Student: The target is a DUF739 family protein from Dialister invisus, possibly just one domain of it, and the binder is a nanobody.

Target: MVNLKKLNQSIIQSGVKKEYIAKELGITSQALYNKLKGKVEFKVSEVYNISKILRLTQEDITSIFFTQNVEFKSTKKVR

Starting nanobody: QVQLVESGGGSVQPGESLRLSCQASGRLSSFDDVAWYRQAPGKQRELVARIDRRGRTLYGDSAWGRFTISRDNTRNTVYLQMTSLNVEDTAVYYCNGGRRDKVFGFFWKRYWGRGTQVTVSS

Modelled complex:
């Protein structure tokens, strides 16, 4: 599941224009828009390339692209 | 542990200039790029300017035409020359050093300074 809020924040912080991102991914601006709205999933190759474009850290990539919904902590808390 | 230390912030009036400095504890040349970011109250942190190993620059919309990033490897320092400052430039300015992963090349390690305050008021 993609954390689209964090992804959009990363785009804003990067200073990179969405038009440039779409061009580098080999997709239209509308296709990128649909992916950023969650209407269409990102391909693995697109995750790889957008991470390079935005200069994402490993922590960024994990939190944006490889986050599951936060599991409510195991029903019993650690001692 | 790599440290980046910003200096040169302060209070100025609209129209004035400031020069920020960012000094690295290690070799500045160990970074693939060095950048300035800023964060104004209530706003997201945004890119101001970035310079890579080859001297290529990228400027954010807020900095275009008024700010200049430069690198001095002999002084181990990156500068941000800010001119024609206005109240909207009031923010904490952060230095950031980036290194690309050498094996896969798609993720970065980022190293942040603690920031320096710039305040523009009349």
């Amino acid at each position: 599941m993609v954390n689209l809020k964090k992804l959009n924040q990363s785009i804003i912080q990067s200073g990179v224009k969405k038009e440039y991102i779409a061009k580098e991914l080999g997709i239209t601006s509308q296709a990128l828009y649909n992916k950023l709205k969650g209407k269409v999933e990102f391909k693995v190759s697109e995750v790889y390339n957008i991470s390079k474009i935005l200069r994402l850290t490993q922590e960024d990539i994990t939190s944006i692209f490889f986050t599951q919904n936060v599991e409510f902590k195991s029903t019993k808390k650690v001692r | 542990q790599v440290q980046l230390v910003e200096s040169g912030g302060g209070s100025v009036q609209p129209g004035e200039s400031l020069r920020l400095s960012c000094q690295a504890s290690g070799r500045l040349s160990s970074f693939d790029d060095v950048a300035w970011y800023r964060q104004a109250p209530g706003k997201q942190r945004e890119l101001v300017a970035r310079i890579d190993r080859r001297g290529r620059t990228l400027y954010g919309d807020s900095a275009w035409g008024r700010f200049t990033i430069s690198r001095d490897n002999t002084r181990n320092t990156v500068y941000l020359q800010m001119t024609s400052l206005n109240v909207e430039d009031t923010a904490v300015y952060y230095c950031n050093g980036g290194r690309r992963d050498k094996v896969f090349g798609f993720f970065w390690k980022r190293y942040w300074g603690r920031g320096t305050q710039v305040t523009v008021s009349s």

Where is the site?

Tutor: It spans the target's Q9 to K17 and Y48 to I61, both part helix and part loop. Numbering is sequential along each chain, with no antibody scheme. All structures and outcomes here are computed, not measured.

Student: Up, down or flat: how does the nanobody's D33N/F104G affect predicted binding?

Tutor: Down. D33 in CDR1 forms a salt bridge with target R55, while F104 in CDR3 only grazes target Y48. The variant has no reliable pose. Neutral asparagine cannot keep the salt bridge, a plausible cause, though glycine may also loosen the loop.

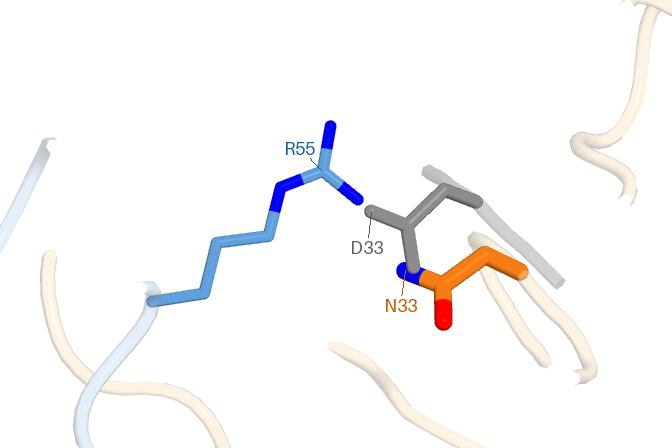
D33N beside target R55, with the old side chain gray, the new one orange and target residues blue. Dashes in these pictures mark polar contacts in a single prediction; the text follows the consensus of the predictions, so the two can differ.

Student: Does R50K/R100Y leave predicted binding unchanged?

Tutor: No, it goes down. R50 in CDR2 rests against target R55 despite their shared charge, and R100 in CDR3 sits near target K52, also positive. The variant cannot be placed with confidence. Perhaps lysine misses arginine's flat stacking surface, but either replacement could be responsible.

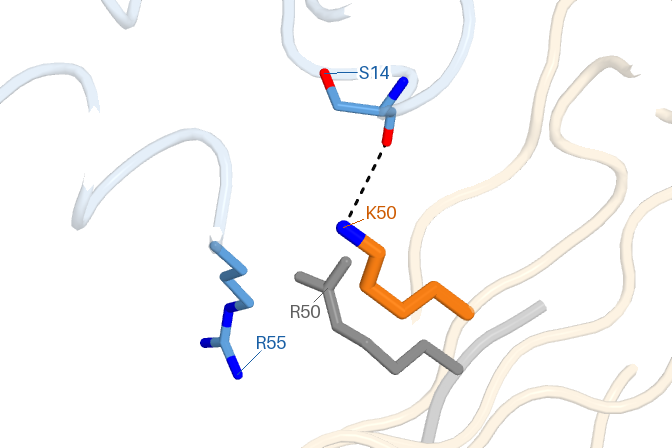
R50K with target S14 and R55.

Student: Is R100Q/G105D a predicted gain in affinity?

Tutor: Yes, affinity improves in the model, making this the incumbent, our best design so far. Neutral Q100 only brushes target K52. Where G105 hardly reached that lysine, D105 lies against it, forms a salt bridge and hydrogen-bonds to target Y48. Trading repulsion for attraction probably helps, though the credit is shared.

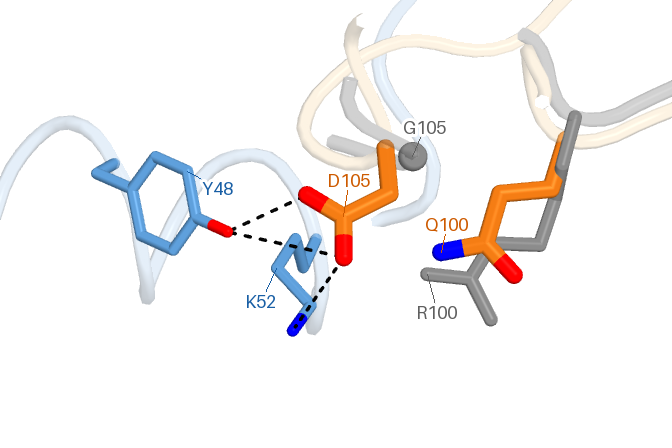
G105D and R100Q with target Y48 and K52.

Student: Would R50W/W108T be expected to mature affinity?

Tutor: No, it is predicted to erode it badly. R50 and CDR3's W108 both lean on target R55, and W108 also pairs backbones with target L56. No dependable pose emerges. Changing both neighbors of R55 may remove too much of its support.

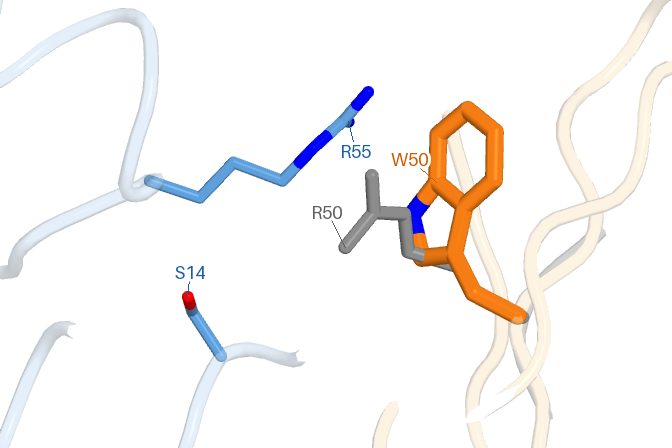
R50W, laid onto the earlier design's pose, with target S14 and R55.

Student: Would L58Y/F106L be a gain or a loss for modelled binding?

Tutor: A large loss. L58 in CDR2 merely skims target S14, G15 and V16, whereas F106 in CDR3 nestles against target Y48, K52 and I61. The variant's placement is uncertain, but leucine may cover that patch less well than a ring.

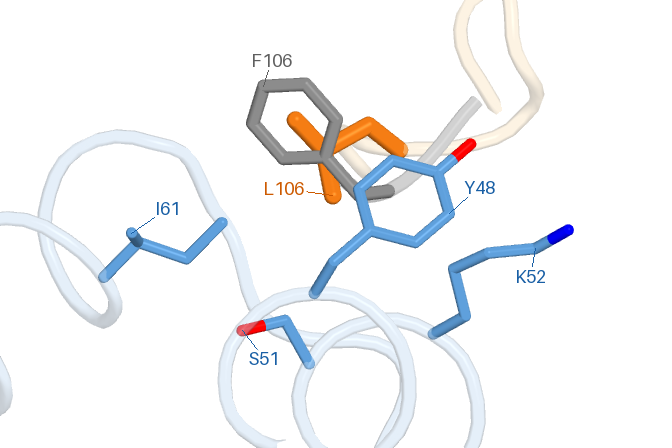
F106L with target Y48, S51, K52 and I61.

Student: Is R50K/D105Y predicted to bind worse than the incumbent?

Tutor: Yes, far worse, with no trustworthy pose. Tyrosine cannot reproduce D105's salt bridge to target K52, and lysine may alter position 50's fit against target R55. R50K appears in another losing design, so D105Y cannot take all the blame.

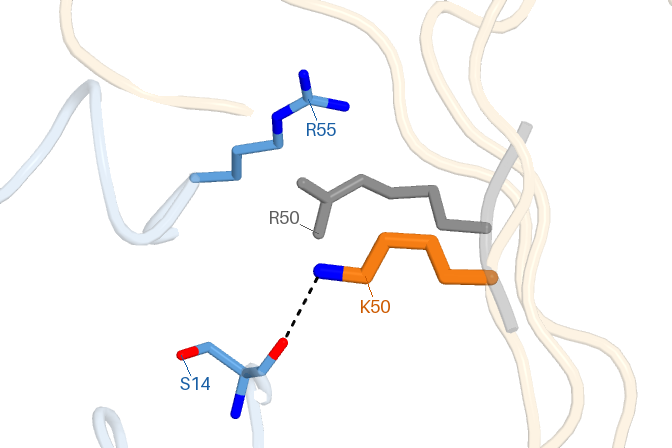
R50K beside target S14 and R55.

Student: Does Q100R/W108F send predicted binding up, down or nowhere?

Tutor: Down. F108 keeps tryptophan's contact with target R55 and its backbone bond to target L56. Position 100 goes from brushing target K52 to putting a positive charge near R55. Repulsion is a reasonable suspect, although the smaller ring may contribute.

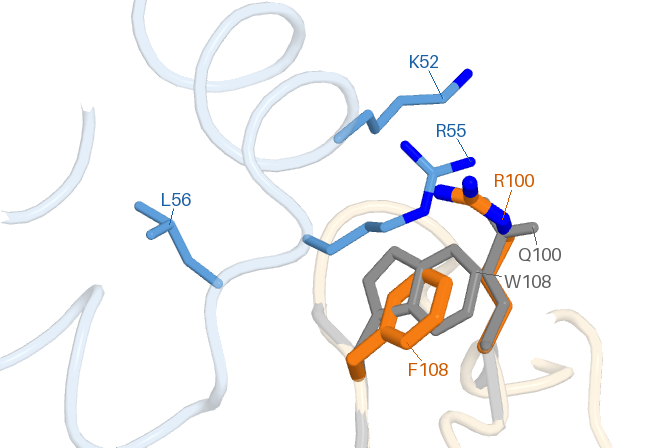
W108F and Q100R with target K52, R55 and L56.

Student: Is modelled binding unchanged by L58G/F106L?

Tutor: No, it falls sharply, and the pose is unresolved. Glycine removes a side chain lightly touching target S14 to V16, and leucine again replaces the ring against target Y48, K52 and I61. F106L loses with either a large or a tiny residue at 58, which casts suspicion on it without isolating it.

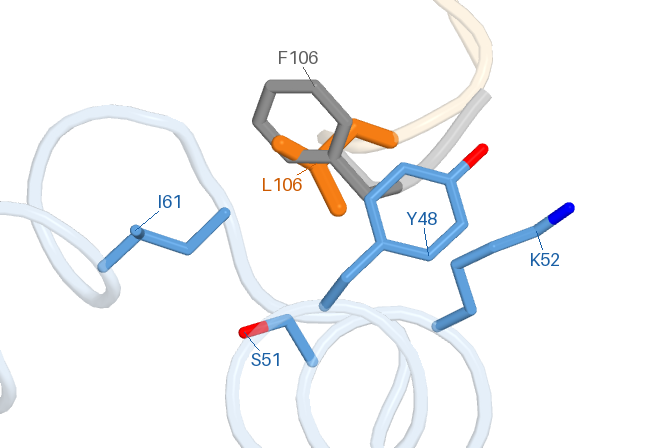
F106L amid target Y48, S51, K52 and I61.

Student: Does F106Y/R110Q raise predicted affinity?

Tutor: Yes, it improves, and this becomes the incumbent. Y106 keeps the ring against target Y48, K52 and I61. In CDR3, Q110 retains arginine's hydrogen bond to the target's R55 backbone and its contact with T57, without the charge, which may suit this basic surface. Elsewhere, D33 settles against R55 and W108 bonds to K52's backbone, while D105 stops lying against K52.

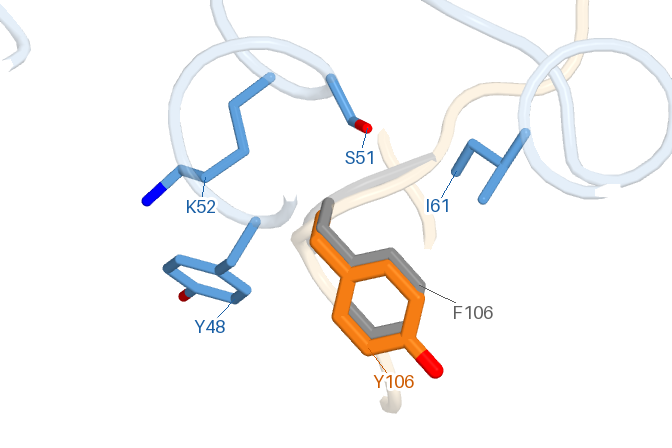
F106Y with target Y48, S51, K52 and I61.

Student: Would L58K/N96H count as affinity maturation in the model?

Tutor: No, predicted affinity drops steeply. N96 in CDR3 hydrogen-bonds to target R55, whereas H96 makes no lasting contact. K58 grazes only target G15, losing leucine's light touch on S14 and V16. D33 also loses its packing on R55, and framework L47 its packing on S14. The missing hydrogen bond and extra positive charge could both matter.

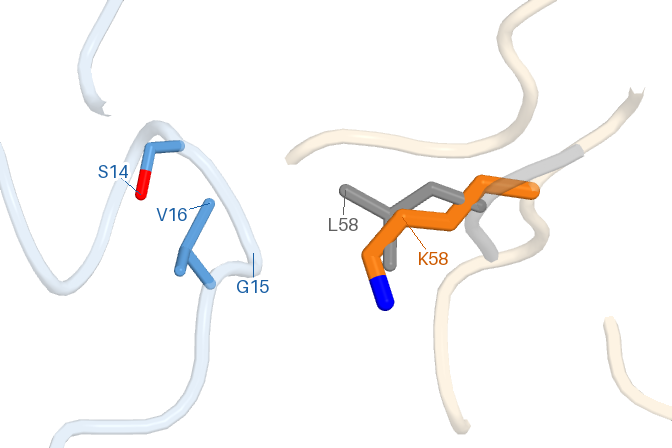
L58K with target S14, G15 and V16.

Student: Is D105E/Y106V a gain or a loss for predicted binding?

Tutor: A heavy loss. Glutamate keeps the charge but not the salt bridge to target K52, so side-chain length seems to matter. V106 still meets target Y48 and K52 but no longer reaches I61. The nanobody's F107 picks up I61, apparently without compensating.

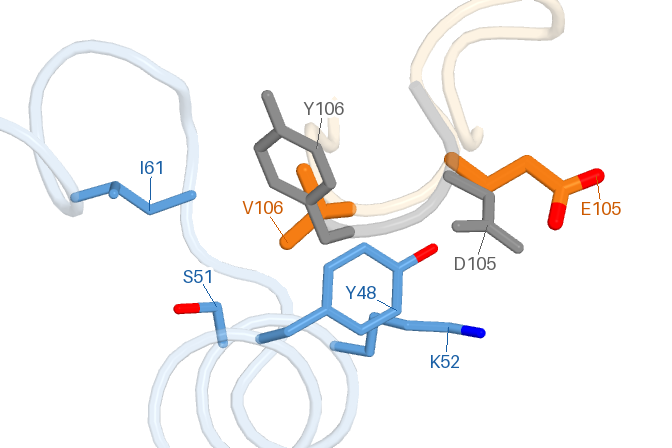
Y106V and D105E with target Y48, S51, K52 and I61.

Student: Is G98R/F107I expected to bind worse than the incumbent?

Tutor: Yes, worse. In CDR3, I107 rests on target Q58 as phenylalanine does. G98 scarcely meets target R55, but R98 presses against it, charge beside like charge, and bonds to the target's L54 backbone. W108 gains contact with target K52, yet D33 loses packing on R55, and L47 loses its hold on target Q13 and S14. The arginine may be nudging the nanobody out of position.

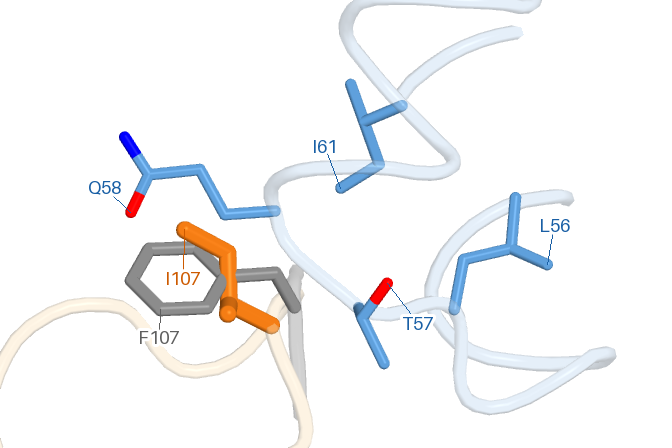
F107I with target L56, T57, Q58 and I61.

Student: Up, down or flat for predicted binding with F107Y/W108N?

Tutor: Far down, with no convincing pose. F107 sits against target Q58, while W108 lies along target R55 and bonds to the backbones of K52 and L56. Losing tryptophan's broad surface seems more disruptive than adding a hydroxyl, but the effects are not separated.

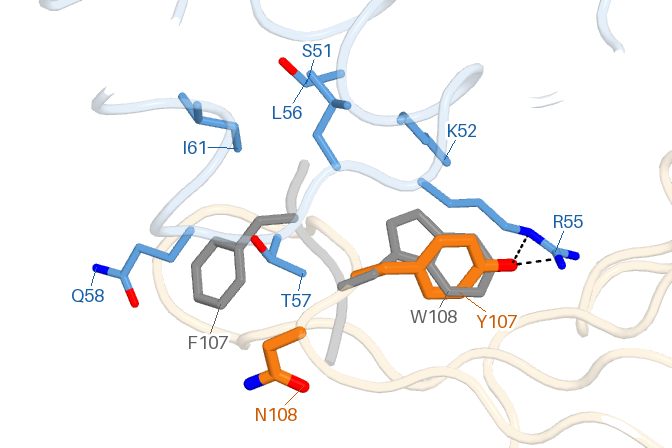
F107Y and W108N with target S51, K52, R55, L56, T57, Q58 and I61.

Student: Does D101N/Y106F leave computed binding where it is?

Tutor: No, it goes down. Position 101 in CDR3 has no persistent target contact either way. F106 keeps tyrosine's partners and adds target S51, and F107 gains target I61. These contacts do not explain the decline.

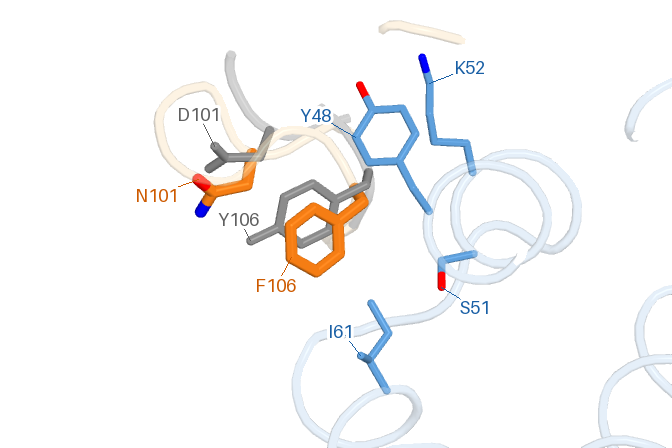
Y106F and D101N with target Y48, S51, K52 and I61.

Student: Is G98A/F107I a step up in modelled affinity?

Tutor: Yes, predicted affinity improves greatly, giving a new incumbent. I107 still meets target Q58, A98 makes no stable target contact where glycine grazed R55, and D33 loses its packing on R55. The contacts offer no explanation, though alanine might stiffen the loop. This design differs from G98R/F107I only at 98, so alanine is clearly preferred to arginine there. The gain over the previous incumbent belongs to the pair.

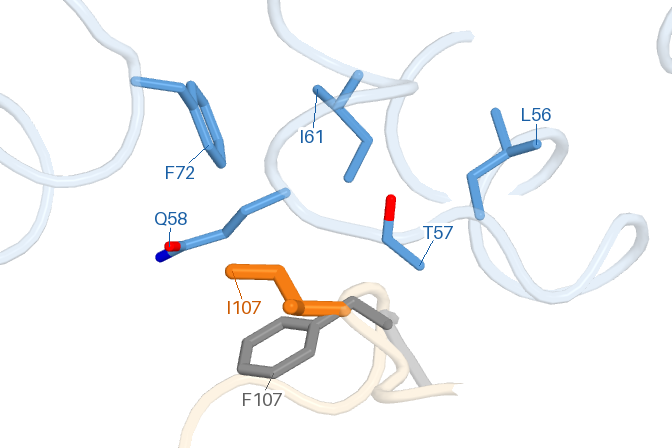
F107I with target L56, T57, Q58, I61 and F72.

Student: Is Y106F/W108N predicted to mature affinity?

Tutor: No, the model has it eroding severely. F106 adds target S51 and K52 to tyrosine's current partners, Y48 and I61. N108 keeps the R55 contact and L56 backbone pairing and adds a bond to that backbone, but loses tryptophan's packing on L56 and bond to K52's backbone. D33, R50 and D105 gain contacts, while framework Y37, Q44 and L47 lose theirs with target Q13 and Q9. The nanobody may be tilting away from that helix.

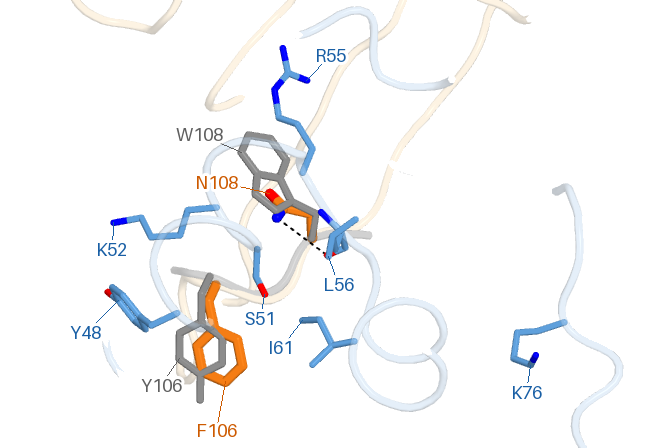
W108N and Y106F with target Y48, S51, K52, R55, L56, I61 and K76.

Student: Would F104Y/W108N be a gain or a loss for expected binding?

Tutor: A large loss. Neither ring at 104 holds a target contact, and N108 makes the same exchanges as before. D33 regains packing on target R55, but Y37 again leaves target Q13, and Q44 loses its bond to target Q9. The recurring pattern suggests that W108 helps seat the framework from a distance.

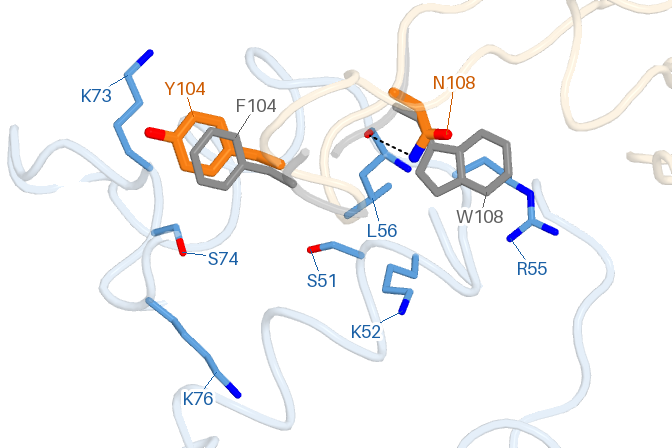
W108N and F104Y with target S51, K52, R55, L56, K73, S74 and K76.

Student: Which design is best overall?

Tutor: The one carrying G98A/R100Q/G105D/F106Y/F107I/R110Q. It has a confidently modelled interface and is predicted to bind far better than the start.

Final nanobody: QVQLVESGGGSVQPGESLRLSCQASGRLSSFDDVAWYRQAPGKQRELVARIDRRGRTLYGDSAWGRFTISRDNTRNTVYLQMTSLNVEDTAVYYCNGARQDKVFDYIWKQYWGRGTQVTVSS

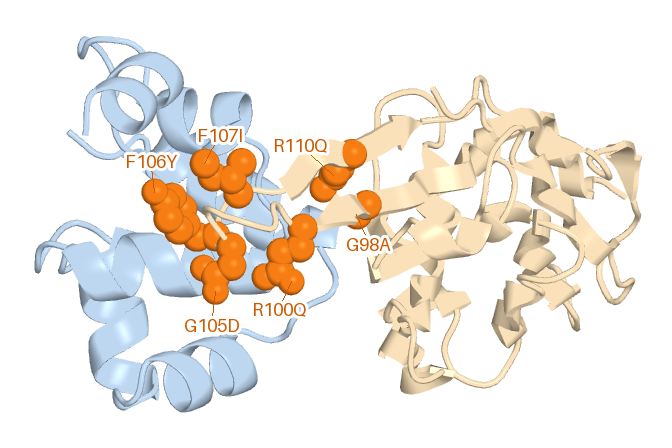
The final complex, with the target pale blue, the nanobody pale orange and side chains that differ from the start as orange spheres.

Student: What does this target want from a binder?

Tutor: The predictions favor acidic partners for its positive residues: D33 for target R55, D105 for K52 and framework D61 for K17. They favor a ring at 106, with tyrosine against target Y48 and I61, and tryptophan at 108, lying along target R55 and pairing backbones with L56. Isoleucine suffices at 107 against target Q58. Small alanine suits 98, and neutral glutamine suits 100 and 110. Framework Y37, Q44 and L47 hold the target's Q9 to G15 stretch.

They disfavor adding positive charge near target K52 and R55, shrinking 106 or 108, and replacing D105, even with glutamate. R50 is worth keeping despite its charge, as are N96 and L58, since every design replacing them fares worse. Because all replacements come in pairs, these preferences for individual positions remain largely inferences.